The target is the bacterial late competence development protein ComFB.

Target sequence: MKLDDDIHNYYEHLVLQRVTELGLDNTKSPDYLADLCCLALNQVPPRYIRYEVDMAFYLPQSERNQMEMNVTYAIDNAMKYLDDTDKTSVSEKAE

Starting binder: NNSLSEAEDRKAFRFLASLEKKLKREFREARRAAGLGGEDEDEEEDEFAEFFKRILLEKMMPKYREVIEKYLKLLNKRMKLRRLLRAIRNQ

Backbone model:
């Protein structure tokens, strides 16, 4: 059974949403993004749901803020790790 | 008036979610039976999304307009993110 058909980890949505907000889908390779998503998802407690609409329209704001903060920290940490270990940057990382 | 209570809104959203899942399953089965299964997942999901949006807009009652419009915006966002996820997977 595929979990994304009936049961979803809402953090997958939040991570991808943050990736697009930061424009990383336009500036990073697919390999980078795959590693980033894995690293970020392993830093957050999973939130399994059946109905996306429950989260989109009925999640209390304080809980939404906490989840979004969790994602922001997780992505920042993952980017620091990946940028330190594998990315070759020529002119853009002068200094 | 032509508005829904919060409890009615929530029921309508869950109905739309269940309807989408049911119709998507039937859509996939019909494509497979016609020999179209196993093709580009992005194209299949785009075709289904257009089909589903058309059904909702054709059945739109004033009472449900706001719920349907919100659901369609959520669907569009989900489709964009799923396309990104598949691009990541297909590297």
């Amino acid at each position: 059974m595929k979990l994304d058909d009936d049961i979803h980890n809402y953090y997958e949505h939040l991570v991808l949403q943050r990736v697009t907000e930061l424009g990383l889908d336009n500036t990073k390779s697919p390999d980078y993004l795959a590693d980033l998503c894995c690293l970020a998802l392993n830093q957050v407690p999973p939130r399994y749901i059946r109905y996306e609409v429950d989260m989109a329209f009925y999640l209390p704001q304080s809980e939404r803020n906490q989840m979004e903060m969790n994602v922001t920290y997780a992505i920042d940490n993952a980017m620091k790790y990946l940028d330190d270990t594998d990315k070759t940057s020529v002119s853009e990382k002068a200094e | 008036n032509n508005s829904l209570s919060e409890a009615e809104d929530r029921k309508a959203f869950r109905f739309l979610a269940s309807l989408e899942k049911k119709l998507k399953r039937e859509f996939r089965e019909a494509r497979r039976a016609a020999g179209l299964g196993g093709e580009d997942e992005d194209e299949e999901e785009d075709e289904f999304a257009e089909f589903f949006k058309r059904i909702l807009l054709e059945k739109m009652m004033p009472k449900y307009r706001e719920v349907i419009e919100k659901y369609l915006k959520l669907l569009n966002k989900r489709m964009k993110l799923r396309r990104l996820l598949r691009a990541i997977r297909n590297q």

All structures and binding outcomes described here are computed rather than measured.

## Mutant 1

Binder Ala17, in helix 1, rests against target Tyr51. What does A17I do?

Result: Computed binding falls sharply from the starting design, our reference. No reliable bound arrangement emerges, so contacts cannot explain the loss.

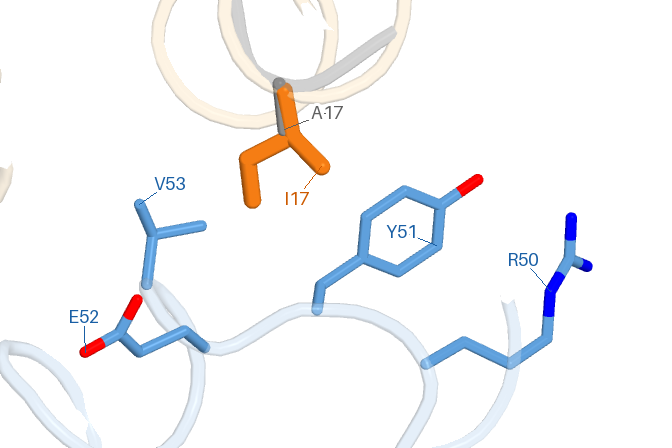
A17I overlaid on the reference pose, with the old side chain gray, the new one orange and target Arg50 through Val53 blue. In every panel, a dashed line is a polar contact in that particular model; some don't hold up in repeat predictions, and the text doesn't count them.

## Mutant 2

Binder Asp9 grazes target Tyr58, while binder Lys21 grazes target Asp5, Asp6 and Arg50. How does D9S/K21R fare?

Result: It ranks far worse and cannot be placed with confidence. Either helix 1 edit could be responsible.

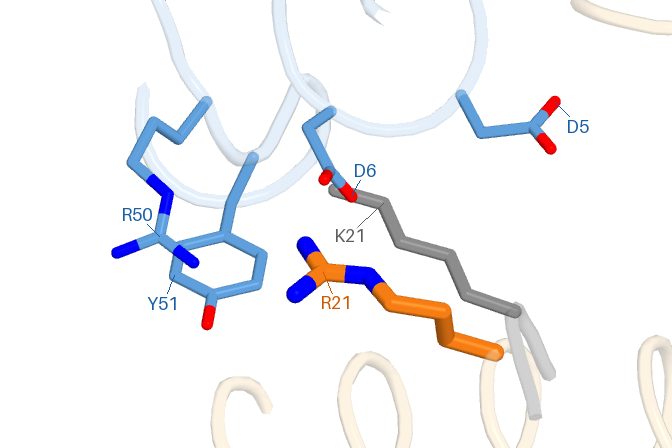
K21R beside target Asp5, Asp6, Arg50 and Tyr51.

## Mutant 3

Binder Phe13 (helix 1) meets target Val53, Phe57 and Tyr58; binder Ile88 (helix 3) meets target Leu33 and Ala34. What follows from F13L/I88F?

Result: Computed binding goes down. Leu13 keeps the same partners, Phe88 adds target Leu16 and Cys37, and binder Lys77 hydrogen-bonds to target Gln17. Phenylalanine may be too bulky at 88, though that edit is not isolated.

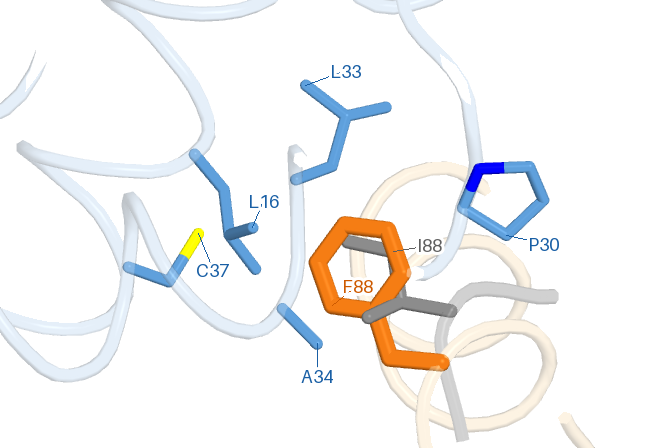
I88F among target Leu16, Leu33, Ala34 and Cys37.

## Mutant 4

Neither binder Ala12 (helix 1) nor binder Phe51 (helix 2) steadily touches the target. Does A12K/F51M matter?

Result: The mutant ranks worse, although binder Glu6 gains contact with target Tyr58. The contacts offer no explanation; the binder's own fold may be affected.

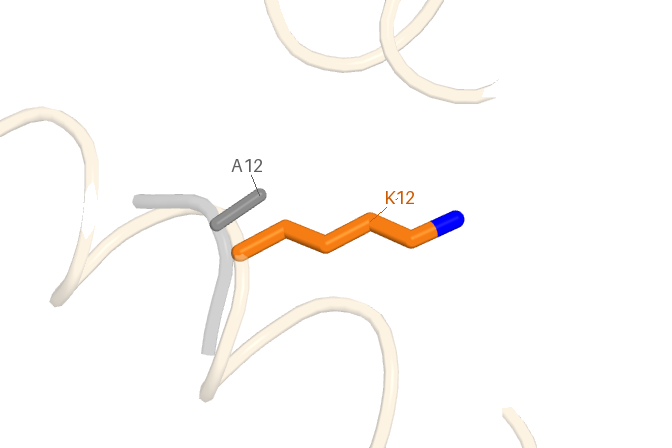
A12K, with no target residue near enough to draw.

## Mutant 5

Binder Phe13 covers target Val53, Phe57 and Tyr58, and binder Arg78 (helix 3) forms a salt bridge with target Glu52. What about F13E/R78H?

Result: It is predicted to diminish binding greatly, and its placement is uncertain. Burying a carboxylate on that hydrophobic patch is a plausible cost, though His78 may contribute.

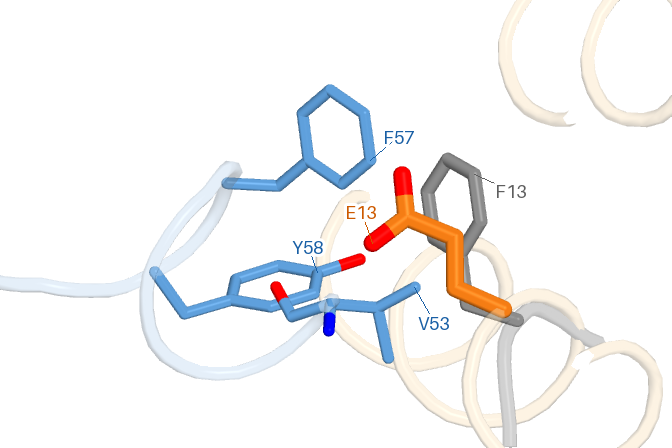
F13E overlaid on the reference pose, near target Val53, Phe57 and Tyr58.

## Mutant 6

Binder Arg78 pairs with target Glu52, and binder Leu85, along the same helix, brushes target Leu16. Where does R78M/L85A rank?

Result: It ranks better and becomes the reference. Met78 lies against Glu52 without a salt bridge, and Ala85 still only brushes Leu16. The ion pair may scarcely repay the cost of shedding water, but either edit could supply the gain.

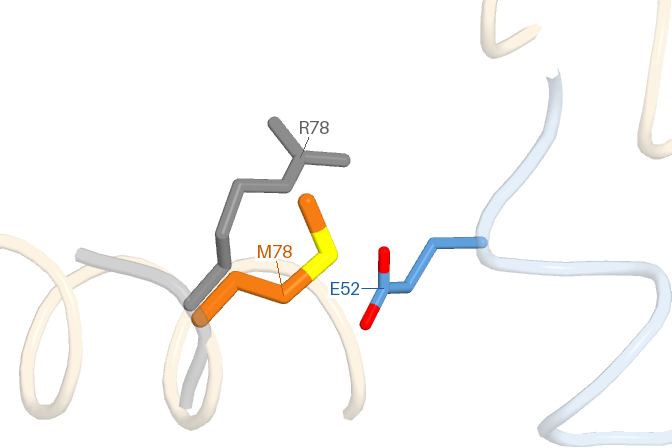
R78M beside target Glu52.

## Mutant 7

Binder Met78 touches target Glu52; binder Leu81, in helix 3, touches target His13, Leu16 and Gln17. What does M78R/L81N bring?

Result: The mutant is inferior by the score. The salt bridge returns, and Asn81 hydrogen-bonds to His13, keeping Leu16 but losing Gln17. These polar links probably fail to replace nonpolar packing.

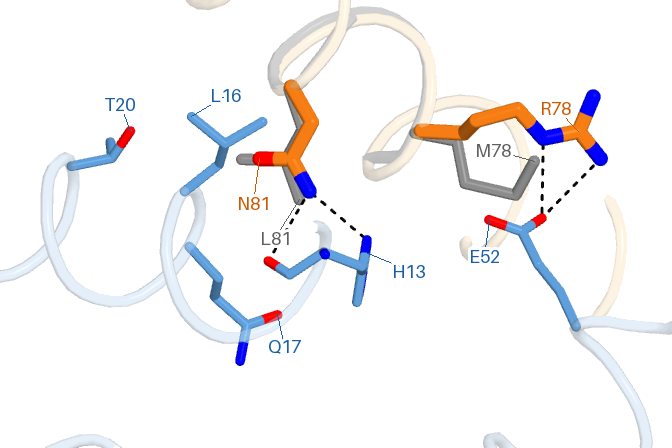
M78R/L81N with target His13, Leu16, Gln17 and Glu52.

## Mutant 8

Binder Arg10 (helix 1) forms a salt bridge with target Asp54 and contacts target Tyr58. Binder Leu84 (helix 3) meets target Leu16 and Asp25. How does R10Y/L84W compare?

Result: Computed binding drops steeply. Tyr10 keeps Tyr58 but trades the salt bridge for a hydrogen bond, and Trp84 adds target Val19. Lost charge pairing or excess bulk could be responsible.

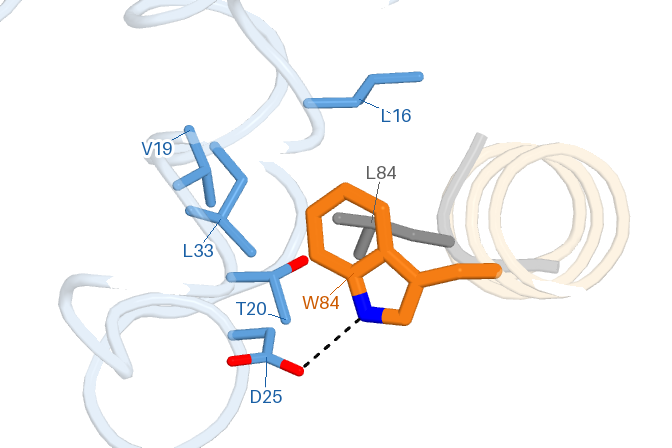
L84W near target Leu16, Val19 and Asp25.

## Mutant 9

Binder Asp9 just reaches target Tyr58, and binder Phe13 sits on target Val53, Phe57 and Tyr58. What happens with D9E/F13L?

Result: Computed binding goes up, making this the reference. Glu9 hydrogen-bonds to Tyr58, probably thanks to its longer reach, while Leu13 retains the hydrophobic contacts. Neither edit can be credited alone.

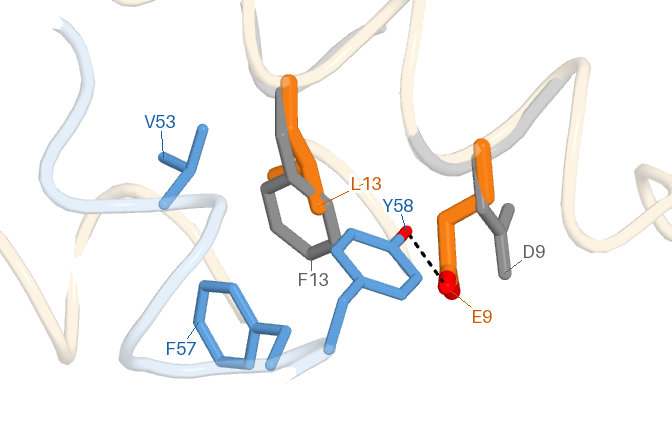
D9E/F13L against target Val53, Phe57 and Tyr58.

## Mutant 10

Binder Leu13 now occupies that patch, and binder Ala85 skims target Leu16. What should we expect of L13R/A85L?

Result: A large reduction in affinity is expected, and no dependable complex appears. Leu85 is compatible with docking in the starting design, so suspicion falls on the charge at 13.

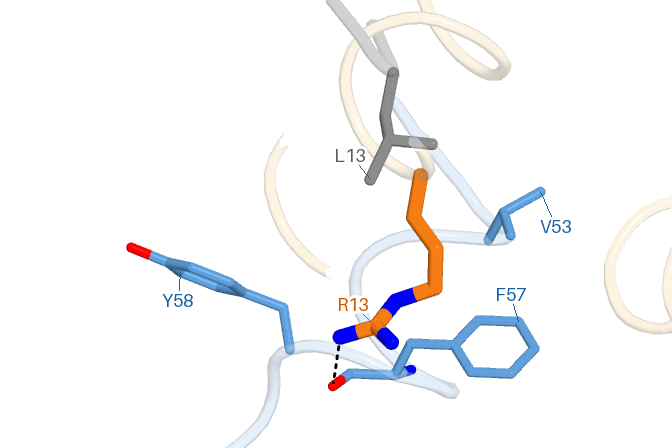
L13R beside target Val53, Phe57 and Tyr58.

## Mutant 11

Binder Arg10 engages target Asp54 and Tyr58, and binder Leu84 touches target Leu16 and Asp25. How does R10Y/L84H fare?

Result: It ranks much worse. Position 10 again loses its salt bridge, His84 leaves its partners for target Thr20, and binder Glu9 and Gln91 lose hydrogen bonds. Tyr10 is a suspect shared with mutant 8, but both mutants also remove Leu84.

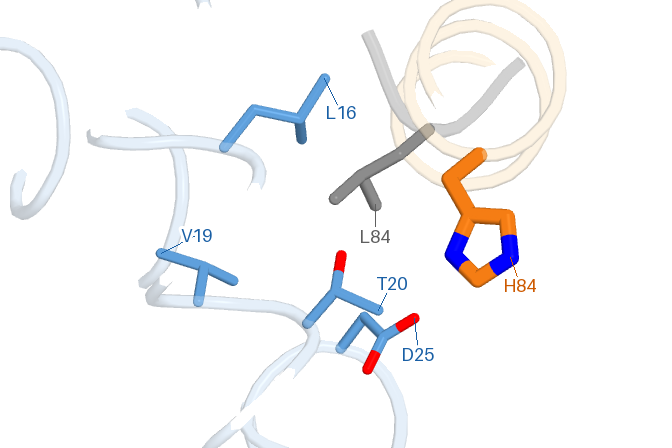
L84H near target Leu16, Thr20 and Asp25.

## Mutant 12

Binder Arg14 (helix 1) touches target Tyr51 and pairs with target Asp54. Binder Leu74 (helix 3) nestles among target Glu52, Val53, Ala56 and Phe57. What does R14K/L74K do?

Result: It is far inferior by the score. Lys14 preserves its contacts, whereas Lys74 loses Glu52 and Ala56. A charge in this mostly nonpolar site seems the likelier problem.

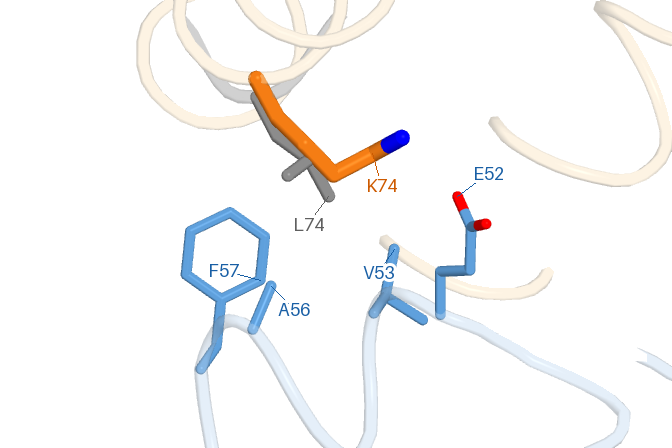
L74K among target Glu52, Val53, Ala56 and Phe57.

## Mutant 13

Binder Leu13 and Leu74 both press on target Val53 and Phe57. What follows from L13W/L74I, which keeps both positions hydrophobic?

Result: Computed binding goes far down. Trp13 loses target Tyr58, Ile74 loses target Glu52 and Phe57, and binder Arg10 loses its salt bridge. Shape apparently matters as well as hydrophobicity.

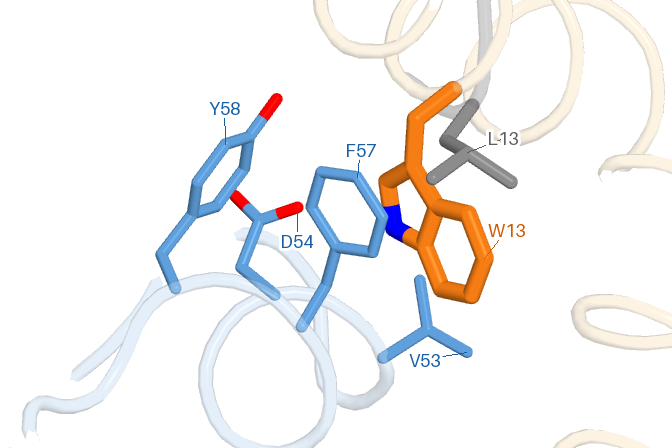
L13W beside target Val53, Asp54, Phe57 and Tyr58.

## Mutant 14

In helix 3, binder Lys70 leans on target Phe57, and binder Leu84 on target Leu16 and Asp25. What comes of shortening both with K70S/L84A?

Result: The pair is predicted to diminish binding markedly. Ser70 still touches Phe57, but Ala84 only grazes target Thr20, and binder Ile88 and Gln91 lose contacts. Leu84 may help seat this end of the helix.

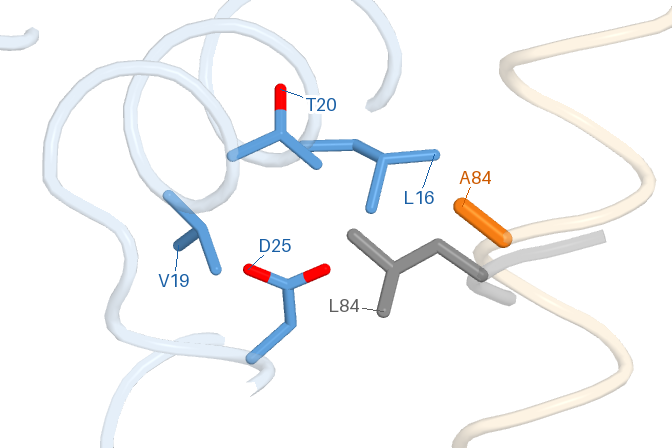
L84A near target Leu16, Thr20 and Asp25.

## Mutant 15

In the reference, binder Ala17 makes only glancing contact with target Tyr51. What does A17E do?

Result: The edit is expected to enhance affinity and joins the reference. Glu17 lies against target Tyr51, Glu52 and Val53, hydrogen-bonding to the backbone of the latter two. Backbone NH groups probably satisfy the carboxylate, letting it sit beside an acidic residue.

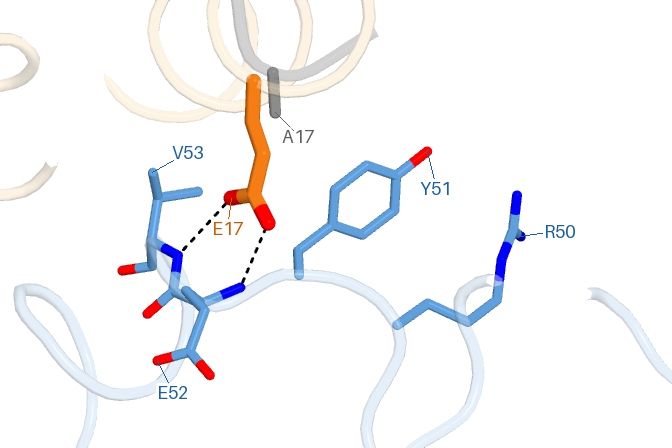
A17E beside target Tyr51, Glu52 and Val53.

## Mutant 16

Binder Leu13 covers target Val53, Phe57 and Tyr58, and binder Lys70 shares Phe57. Where does L13N/K70E rank?

Result: It ranks far worse, with no trustworthy docking. Asn13 probably suits the hydrophobic patch poorly, and reversing the charge at 70 may add to the cost.

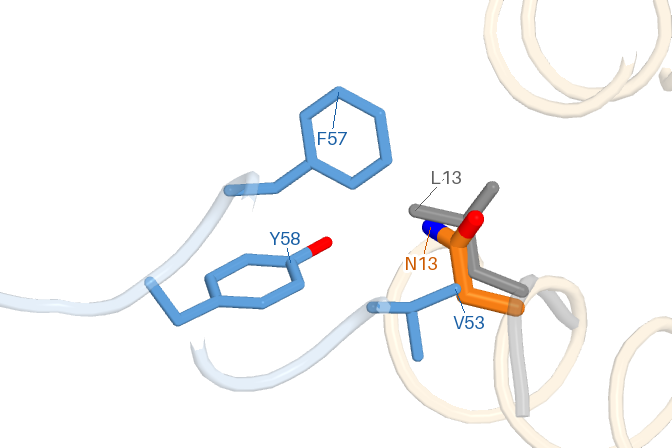
L13N overlaid on the reference pose, near target Val53, Phe57 and Tyr58.

## Mutant 17

Binder Glu17 bonds to the backbone of target Glu52 and Val53. The binder's terminal Gln91 touches target Pro30 and hydrogen-bonds to target Asp31. How does E17I/Q91F compare?

Result: Computed binding goes down. Ile17 touches Glu52 and Val53, and Phe91 touches Pro30 and Asp31, but their hydrogen bonds are gone. That loss likely outweighs a new salt bridge between binder Lys21 and target Glu52.

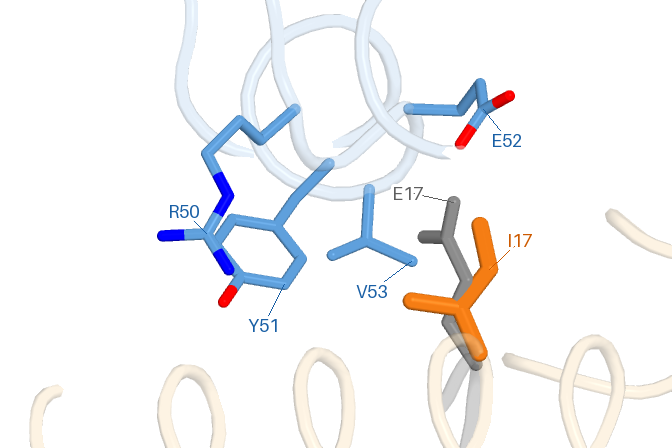
E17I beside target Tyr51, Glu52 and Val53.

## The design and its target

The best design is mutant 15, which carries D9E/F13L/A17E/R78M/L85A and ranks far better than the start.

Final binder: NNSLSEAEERKALRFLESLEKKLKREFREARRAAGLGGEDEDEEEDEFAEFFKRILLEKMMPKYREVIEKYLKLLNKMMKLRRLARAIRNQ

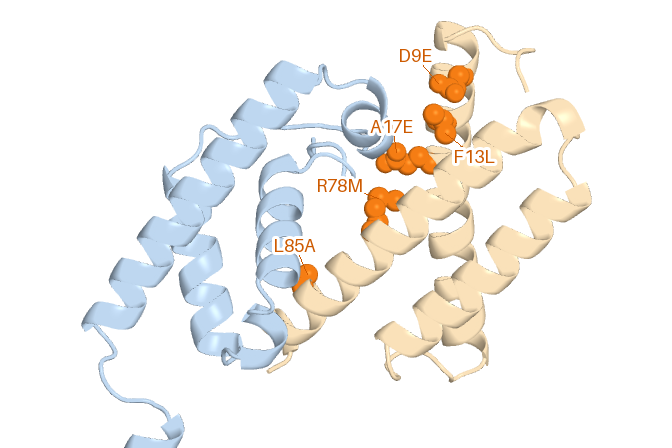
The final complex, with the target pale blue, the binder pale orange and side chains changed from the start as orange spheres.

The predictions favor a hydrophobic center, with binder Leu13 and Leu74 on target Val53 and Phe57, flanked by binder Lys70 and Tyr71. Along helix 3, they favor aliphatic side chains: Met78 against target Glu52, Leu81 and Leu84 around target Leu16, and Ile88 on target Leu33 and Ala34.

Polar binder residues are favored where they have specific partners: Arg10 and Arg14 with target Asp54, Glu9 with target Tyr58, Lys21 with target Asp6, and Gln91 with target Asp31. Binder Glu17, which bonds to the target backbone, is the only gain traced to a single edit.

The predictions disfavor isoleucine at binder position 17. Less certainly, because these edits come in pairs, they also disfavor charged or polar residues at 13, 74 and 81, bulky aromatics at 84 and 88, tryptophan at 13, tyrosine at 10 and trimming Leu84 to alanine.